# Tuning a nanobody against UspA

The target is universal stress protein UspA from Exiguobacterium.

Target sequence: MESQYHTILVAVDGSKTADLAFEKAVKFSKLDHAKLVITHVIDIQTFANVRANKRFIDQNVTEYAQELLDRYEKRAREAGVETVELVIENGSPKTLIPKVIAPRVGAGLIVCGAVGMNAMERIMIGSVSENISRYAKCDIYIVRPKTLK

Starting nanobody, numbered sequentially along the chain: QVQLQESGGGLEQAGDSLRLSCAASGLTISDYYMGWFRQAPGKEREFVAYINSSGSLTYYTNSVKGRFTISRDNAKNTVYLQMNSLKPEDTAVYYCARYDSSDIPTSARFIDYWGQGTQVTVSS

Predicted complex (target, then binder):
Amino acid sequence: MESQYHTILVAVDGSKTADLAFEKAVKFSKLDHAKLVITHVIDIQTFANVRANKRFIDQNVTEYAQELLDRYEKRAREAGVETVELVIENGSPKTLIPKVIAPRVGAGLIVCGAVGMNAMERIMIGSVSENISRYAKCDIYIVRPKTLK
Amino acid sequence: QVQLQESGGGLEQAGDSLRLSCAASGLTISDYYMGWFRQAPGKEREFVAYINSSGSLTYYTNSVKGRFTISRDNAKNTVYLQMNSLKPEDTAVYYCARYDSSDIPTSARFIDYWGQGTQVTVSS
Repeated sequence: MESQYHTILVAVDGSKTADLAFEKAVKFSKLDHAKLVITHVIDIQTFANVRANKRFIDQNVTEYAQELLDRYEKRAREAGVETVELVIENGSPKTLIPKVIAPRVGAGLIVCGAVGMNAMERIMIGSVSENISRYAKCDIYIVRPKTLK
Repeated sequence: QVQLQESGGGLEQAGDSLRLSCAASGLTISDYYMGWFRQAPGKEREFVAYINSSGSLTYYTNSVKGRFTISRDNAKNTVYLQMNSLKPEDTAVYYCARYDSSDIPTSARFIDYWGQGTQVTVSS
């Protein structure tokens, strides 16, 4: 008794858990022949405390986002995903991903890592994943690093 | 024999409360995330809540937040769902689930270990 997704959204931020989430999303997209939408939200709060020069930060962050998504797109296409779409937004990932991006692209499933680049490792579920779960109206798959049990 | 067995379902009126239990036998739940899902007639099985192994982290679908509470007693190898302020929309078969991987899906598609289910019916 299996749902089949037409569009799968994966949120990435360069973290290891985002890489794991990406691998799962590729697997699910191939199984369902679904469009894979890869998104990165440029989180202004992440950079605001590091540098006051807004223009310099904006330029470097935009280049990072483009390079990140280009690498993921290449990996997805090499793995055999037929349809790939890239989405870059500026703002708060915890609100934009579930409230704006997922509905806009028609995502049936959001795949995300449990923690992001800025979360403490011992936190099991970071604020982005928590808010995606809270506000998304589609299925969610949270990826955590495997435990040695 | 290994199974998850739900109990405590029944017929209630809107506004009433009900407590479900899920007892595990032949397997241990203390190291696993556990969840509750429900299936209304003619609908797919939908996520209700999950709880981490220690009970310190819980999460709920929006339609039950503030009304339902998931909890666990690892010494009794049991998970609970306290359902307050019941609504007719809560009518469903409720299933206990064990999350066997480190991943946390809210889709029933990715769950391998289910209980047998217990019927909850809420009349207006």

All structures and binding effects here are predictions from computer-modelled interfaces, not measurements.

## Candidate 1

Problem: What do p.Asp103Val and p.Pro105Asn, both in the binder's CDR3, mean for target engagement?

Solution: Probably far weaker engagement, with no reliable docking. Asp103 forms a salt bridge with target Lys24 and hydrogen-bonds to target Tyr141 and the Arg144 backbone, chemistry that valine's side chain cannot supply. Pro105 rests against target Tyr141, and asparagine is more polar and flexible. Either loss could matter, so the starting design remains the current lead.

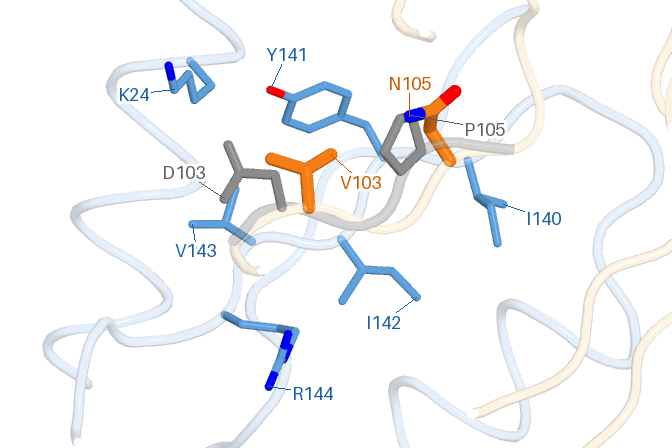
Close-up of p.Asp103Val and p.Pro105Asn near target Lys24, Tyr141 and Arg144, with old side chains gray, new ones orange and target residues blue. Throughout, dashed lines are the polar contacts of just the one model drawn; some don't hold up in repeat predictions, and the text doesn't count them.

## Candidate 2

Problem: Do p.Tyr59Gln in CDR2, plus p.Thr106Phe and p.Ser107Lys in CDR3, cost us anything in binding?

Solution: Yes, a large loss is predicted, and the binder finds no convincing position. Tyr59 hydrogen-bonds to the target backbone at Ser133 and Arg134, Thr106 to that of Ile140, and Ser107 to target Tyr5 and Asp139. All these hydroxyls disappear, and phenylalanine and lysine may crowd sites that held small residues. The mutations are dropped.

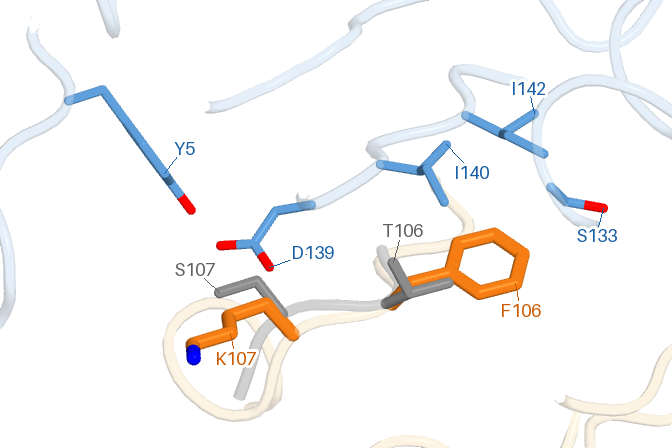
Close-up of p.Thr106Phe and p.Ser107Lys with target Tyr5, Asp139 and Ile140.

## Candidate 3

Problem: How do p.Asp31Glu in CDR1 and p.Thr106Lys affect affinity?

Solution: Predicted affinity falls sharply, and no dependable complex emerges. Asp31 has no persistent contact with the target, and glutamate keeps its charge. Suspicion therefore falls on position 106, where a long, charged lysine replaces a compact threonine bonded to the backbone of target Ile140, although the pair cannot prove it. Neither is kept.

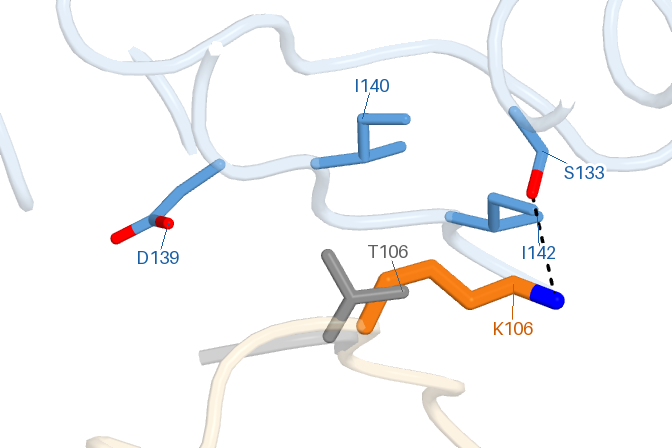
Close-up of p.Thr106Lys with target Ser133, Asp139, Ile140 and Ile142.

## Candidate 4

Problem: Do p.Tyr50Ala in CDR2, with p.Ile104Met and p.Phe110Asn in CDR3, tend to improve or spoil binding?

Solution: They are expected to spoil it badly, leaving the binding mode uncertain. Tyr50 only grazes the target. Ile104, however, pairs its backbone with target Ile142 and leans on Arg144, while Phe110 nestles among target Tyr5, Phe28, Leu109 and Tyr141. A small, polar asparagine seems ill suited to that greasy patch, though the other mutations may contribute. The current lead stands.

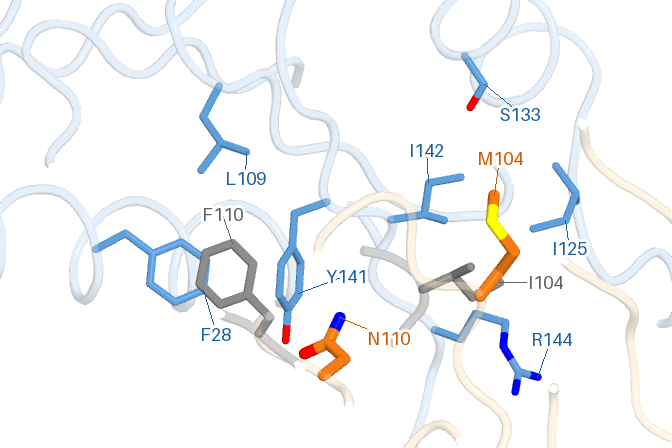
Close-up of p.Ile104Met and p.Phe110Asn laid onto the earlier design's pose, with target Phe28, Leu109, Tyr141 and Ile142.

## Candidate 5

Problem: Were the binder to carry p.Pro105Tyr, how would it fare against the current lead?

Solution: Likely better. Like proline, tyrosine lies against target Tyr141, and its broader aromatic face may cover that ring more fully. The contacts do not clearly explain the gain, since binder Ser102 slips away from target Arg144 and binder Phe110 from target Tyr5. This candidate becomes the current lead.

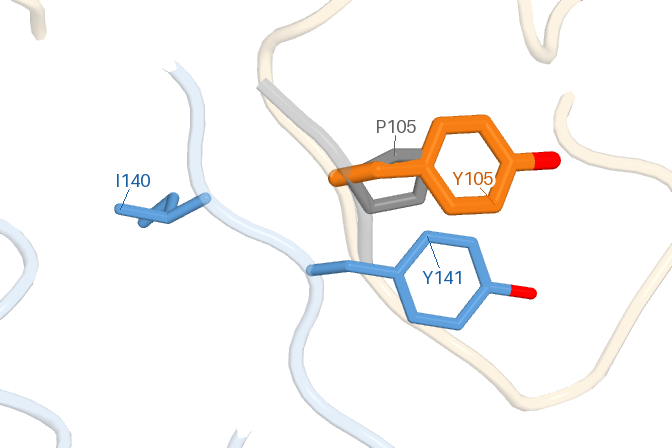
Close-up of p.Pro105Tyr with target Ile140 and Tyr141.

## Candidate 6

Problem: What do p.Ser30Asp in CDR1, with p.Tyr105Pro and p.Ile111Leu in CDR3, do to binding?

Solution: They leave predicted binding about unchanged. Positions 30 and 111 make no lasting target contact before or after, and the restored proline still meets target Tyr141. Binder Phe110 regains target Tyr5, while framework Asn62 loses its hydrogen bond to the target Arg134 backbone. Small effects may be cancelling. The current lead keeps Tyr105.

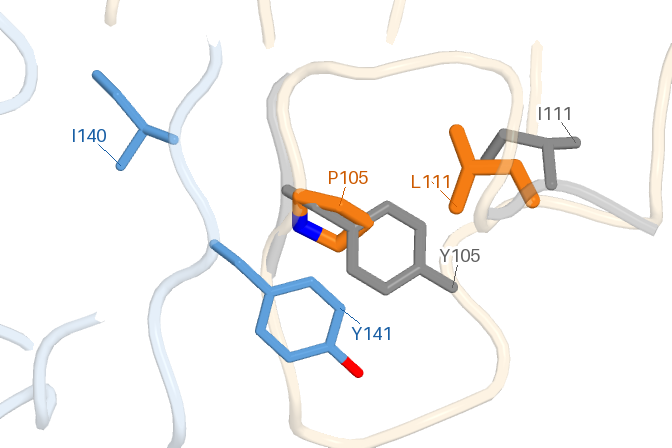
Close-up of p.Tyr105Pro and p.Ile111Leu with target Ile140 and Tyr141.

## Candidate 7

Problem: What follows for target engagement from the CDR3 mutations p.Ser101Glu, p.Tyr105Phe and p.Thr106Tyr?

Solution: Probably weaker engagement. Glu101 gains a salt bridge to target Lys24, and Phe105 keeps the contact with target Tyr141. Tyr106 hydrogen-bonds to target Ser133, but threonine's bonds to the Ile140 backbone vanish, as does binder Asn62's bond to target Arg134. Disturbed backbone pairing plausibly outweighs the new polar contacts. None of the mutations is retained.

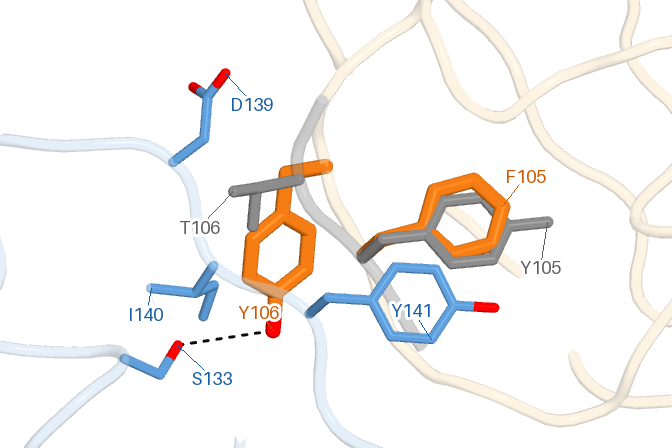
Close-up of p.Tyr105Phe and p.Thr106Tyr with target Ser133, Ile140 and Tyr141.

## Candidate 8

Problem: Is there a binding cost to p.Tyr33Trp in CDR1 together with p.Tyr105Val?

Solution: Yes, binding is predicted to weaken. Tryptophan keeps tyrosine's contact with target Arg144 and also reaches Ile125, but binder Ile104 loses touch with that same isoleucine. Val105 still meets target Tyr141, though without a ring. The bulky indole may compete with Ile104, or valine may fit less well, and this pair cannot tell us which. The current lead is unchanged.

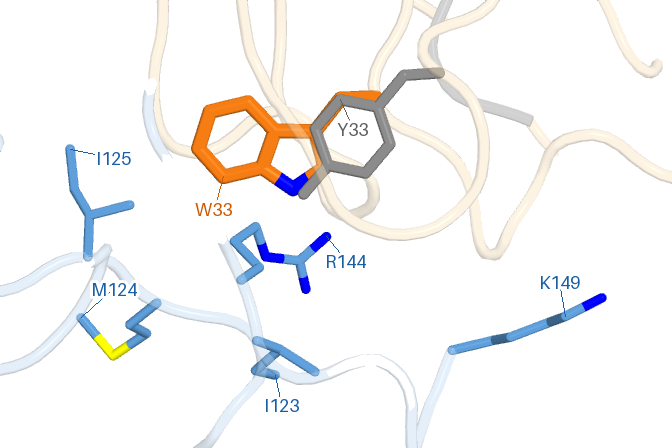
Close-up of p.Tyr33Trp with target Met124, Ile125 and Arg144.

## Candidate 9

Problem: What is the effect of p.Ile29Ser in CDR1 and p.Ile111Leu on affinity?

Solution: Predicted affinity increases. Neither position holds a contact with the target, so the effect is presumably indirect, perhaps through loop shape. Binder Asp31 gains a salt bridge to target Lys149, Leu57 reaches target Arg144, and Tyr59 hydrogen-bonds to target Ser133. Meanwhile, binder Tyr33 leaves target Arg144 and Phe110 leaves target Leu109. Both mutations join Tyr105 in the current lead.

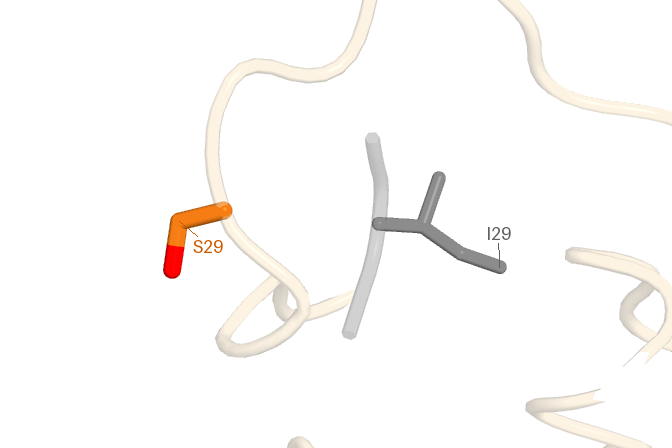
Close-up of p.Ile29Ser with the old binder laid onto the new pose and no target residue near enough to draw.

## Candidate 10

Problem: Does p.Tyr105Pro, on its own, tend to help or harm binding?

Solution: In the prediction it seems to do neither. Both rings sit against target Tyr141. Binder Phe110 recovers target Leu109, while Asp31 gives up its salt bridge to target Lys149. Tyrosine's earlier advantage evidently depends on the surrounding sequence, but it stays in the current lead.

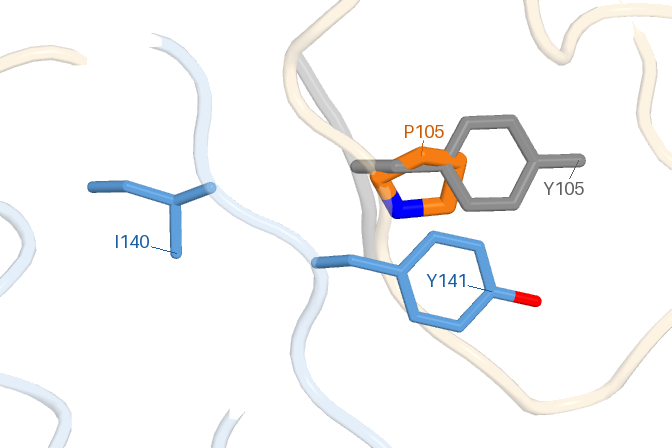
Close-up of p.Tyr105Pro with target Ile140 and Tyr141.

## Candidate 11

Problem: With p.Ser30Asp, p.Tyr33Leu and p.Tyr105Pro, how would the binder compare with the current lead?

Solution: Likely better. Asp30 stays off the interface, Leu33 gives up tyrosine's glancing touch on target Lys149, and Pro105 maintains the contact with target Tyr141. Binder Asp31 loses its salt bridge, but Tyr99 in CDR3 now presses against target Tyr141 and hydrogen-bonds to it. Proline alone was neutral, suggesting that the CDR1 mutations, or the combination, help CDR3 settle. All three enter the current lead.

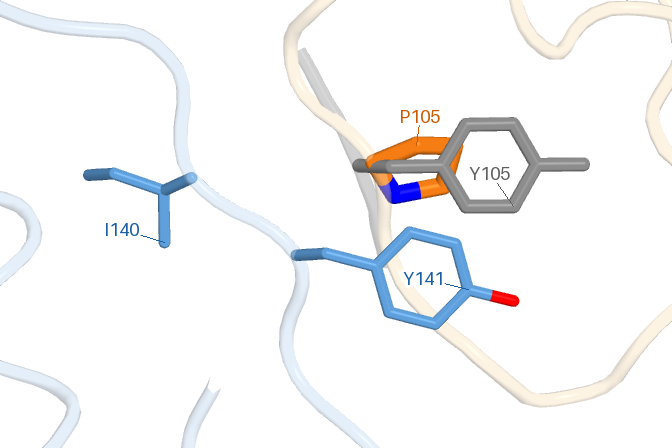
Close-up of p.Tyr105Pro, one of this candidate's mutations, with target Ile140 and Tyr141.

## Candidate 12

Problem: What does p.Thr106Tyr alone do to binding?

Solution: It impairs predicted binding. Tyrosine keeps the main-chain pairing with target Ile140 and spreads over Ser133 and Ile142, but threonine's side-chain hydrogen bond to the Ile140 backbone is gone. Binder Tyr59 also loses target Ser133 and Ile142, as though the new ring has displaced it. A need for a small hydroxyl residue would fit the phenylalanine, lysine and earlier tyrosine candidates too. Thr106 stays.

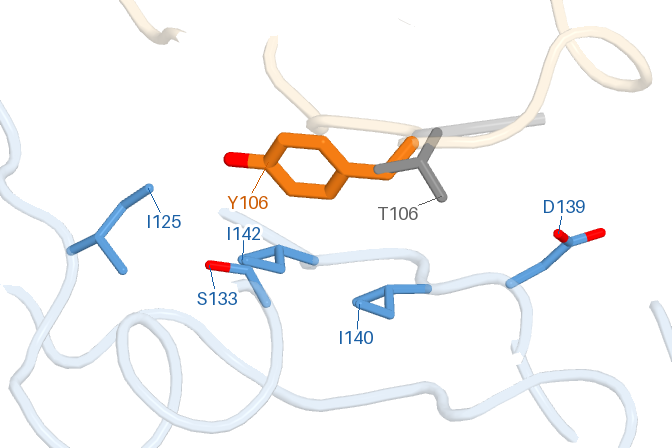
Close-up of p.Thr106Tyr with target Ser133, Ile140 and Ile142.

## Candidate 13

Problem: How should target engagement respond to p.Ser29Phe, p.Tyr99Ile and p.Leu111Ile?

Solution: It probably weakens. Isoleucine has neither Tyr99's ring nor its hydroxyl, and the packing and hydrogen bond with target Tyr141 both disappear. That is the most direct explanation. Still, positions 29 and 111, though away from the target, changed in an earlier gain, and binder Leu57 now loses the target Arg144 contact acquired then. The current lead holds.

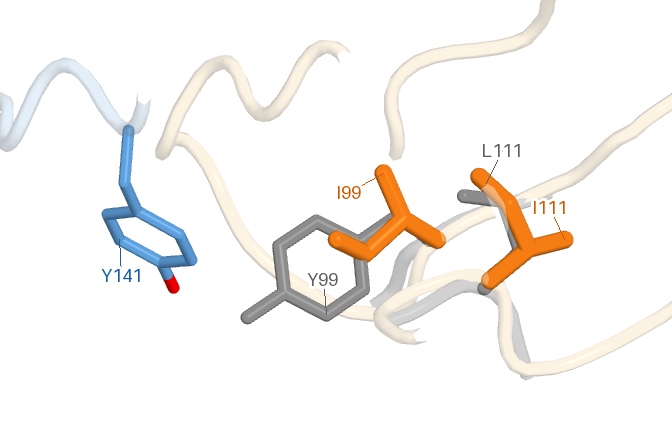
Close-up of p.Tyr99Ile and p.Leu111Ile with target Tyr141.

## Candidate 14

Problem: Do p.Leu57Phe in CDR2 and p.Pro105Ile cost us any binding?

Solution: Yes, the predicted loss is large. Leu57 touches target Met124, Ile125 and Arg144, whereas phenylalanine reaches only Met124. Binder Tyr59 also loses target Ile125 and Ile142, hinting that the rigid ring pushes CDR2 away. Ile105 still contacts target Tyr141, but binder Tyr99's hydrogen bond to that residue breaks. Either mutation may be responsible, and neither is kept.

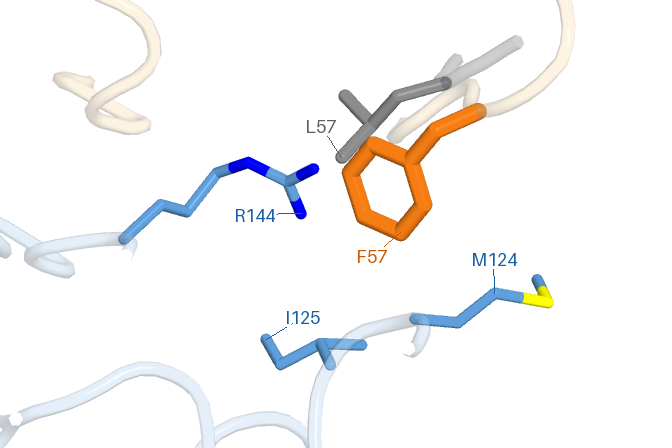
Close-up of p.Leu57Phe with target Met124, Ile125 and Arg144.

## Candidate 15

Problem: How do the CDR3 mutations p.Ser102Lys, p.Asp103Ala and p.Phe110Trp affect affinity?

Solution: Predicted affinity drops steeply, with no trustworthy bound arrangement. Ser102 only brushes target Arg144 and Pro145, and lysine would put a positive charge near that arginine. Alanine removes Asp103's salt bridge to target Lys24 and its hydrogen bonding. Tryptophan may be too large for Phe110's place among target Tyr5, Phe28 and Tyr141. Their effects cannot be separated, and all are discarded.

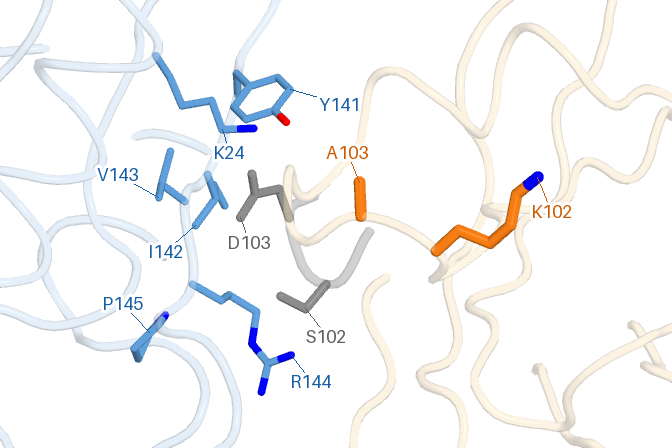
Close-up of p.Ser102Lys and p.Asp103Ala laid onto the earlier design's pose, with target Lys24, Tyr141 and Arg144.

## What UspA asks of a binder

Candidate 11 is the best design overall, with a confidently modelled interface and far better predicted binding than the start. It carries p.Ile29Ser, p.Ser30Asp, p.Tyr33Leu and p.Ile111Leu, with position 105 back at proline.

Final sequence: QVQLQESGGGLEQAGDSLRLSCAASGLTSDDYLMGWFRQAPGKEREFVAYINSSGSLTYYTNSVKGRFTISRDNAKNTVYLQMNSLKPEDTAVYYCARYDSSDIPTSARFLDYWGQGTQVTVSS

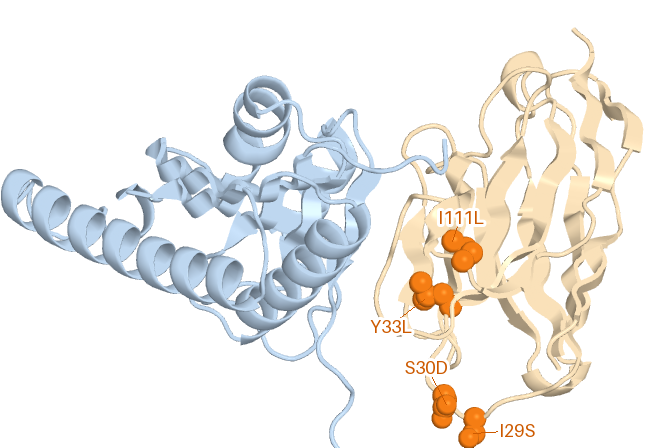
The whole final complex, with the target pale blue, the binder pale orange and side chains that differ from the start as orange spheres.

The predictions favor a CDR3 that runs along the target strand from Asp139 to Val143, with binder Ile104 and Thr106 pairing backbones with target Ile142 and Ile140. Position 106 appears to need a small hydroxyl side chain, and position 103 an acid facing target Lys24. Target Tyr141 is the hub, surrounded by binder Tyr99, Asp103, Phe110 and either proline or tyrosine at 105. Phe110 also covers target Tyr5 and Phe28, while binder Ser107 hydrogen-bonds to target Tyr5 and Arg109 forms a salt bridge with target Asp32.

In CDR2, the models favor an aliphatic Leu57 against target Met124, Ile125 and Arg144, and Tyr59 against target Ile125 and Ile142 with a hydrogen bond to Ser133. Framework Asn62 and Lys65 add polar links to target Arg134 and Glu130.

The predictions argue against bulk at binder position 106. Less certainly, because these mutations came in groups, they also disfavor removing the acid at 103, enlarging Leu57, or replacing Tyr99 or Phe110. The retained mutations all lie outside the steady contacts, so the favored approach is to preserve the contacting residues and adjust the loops around them.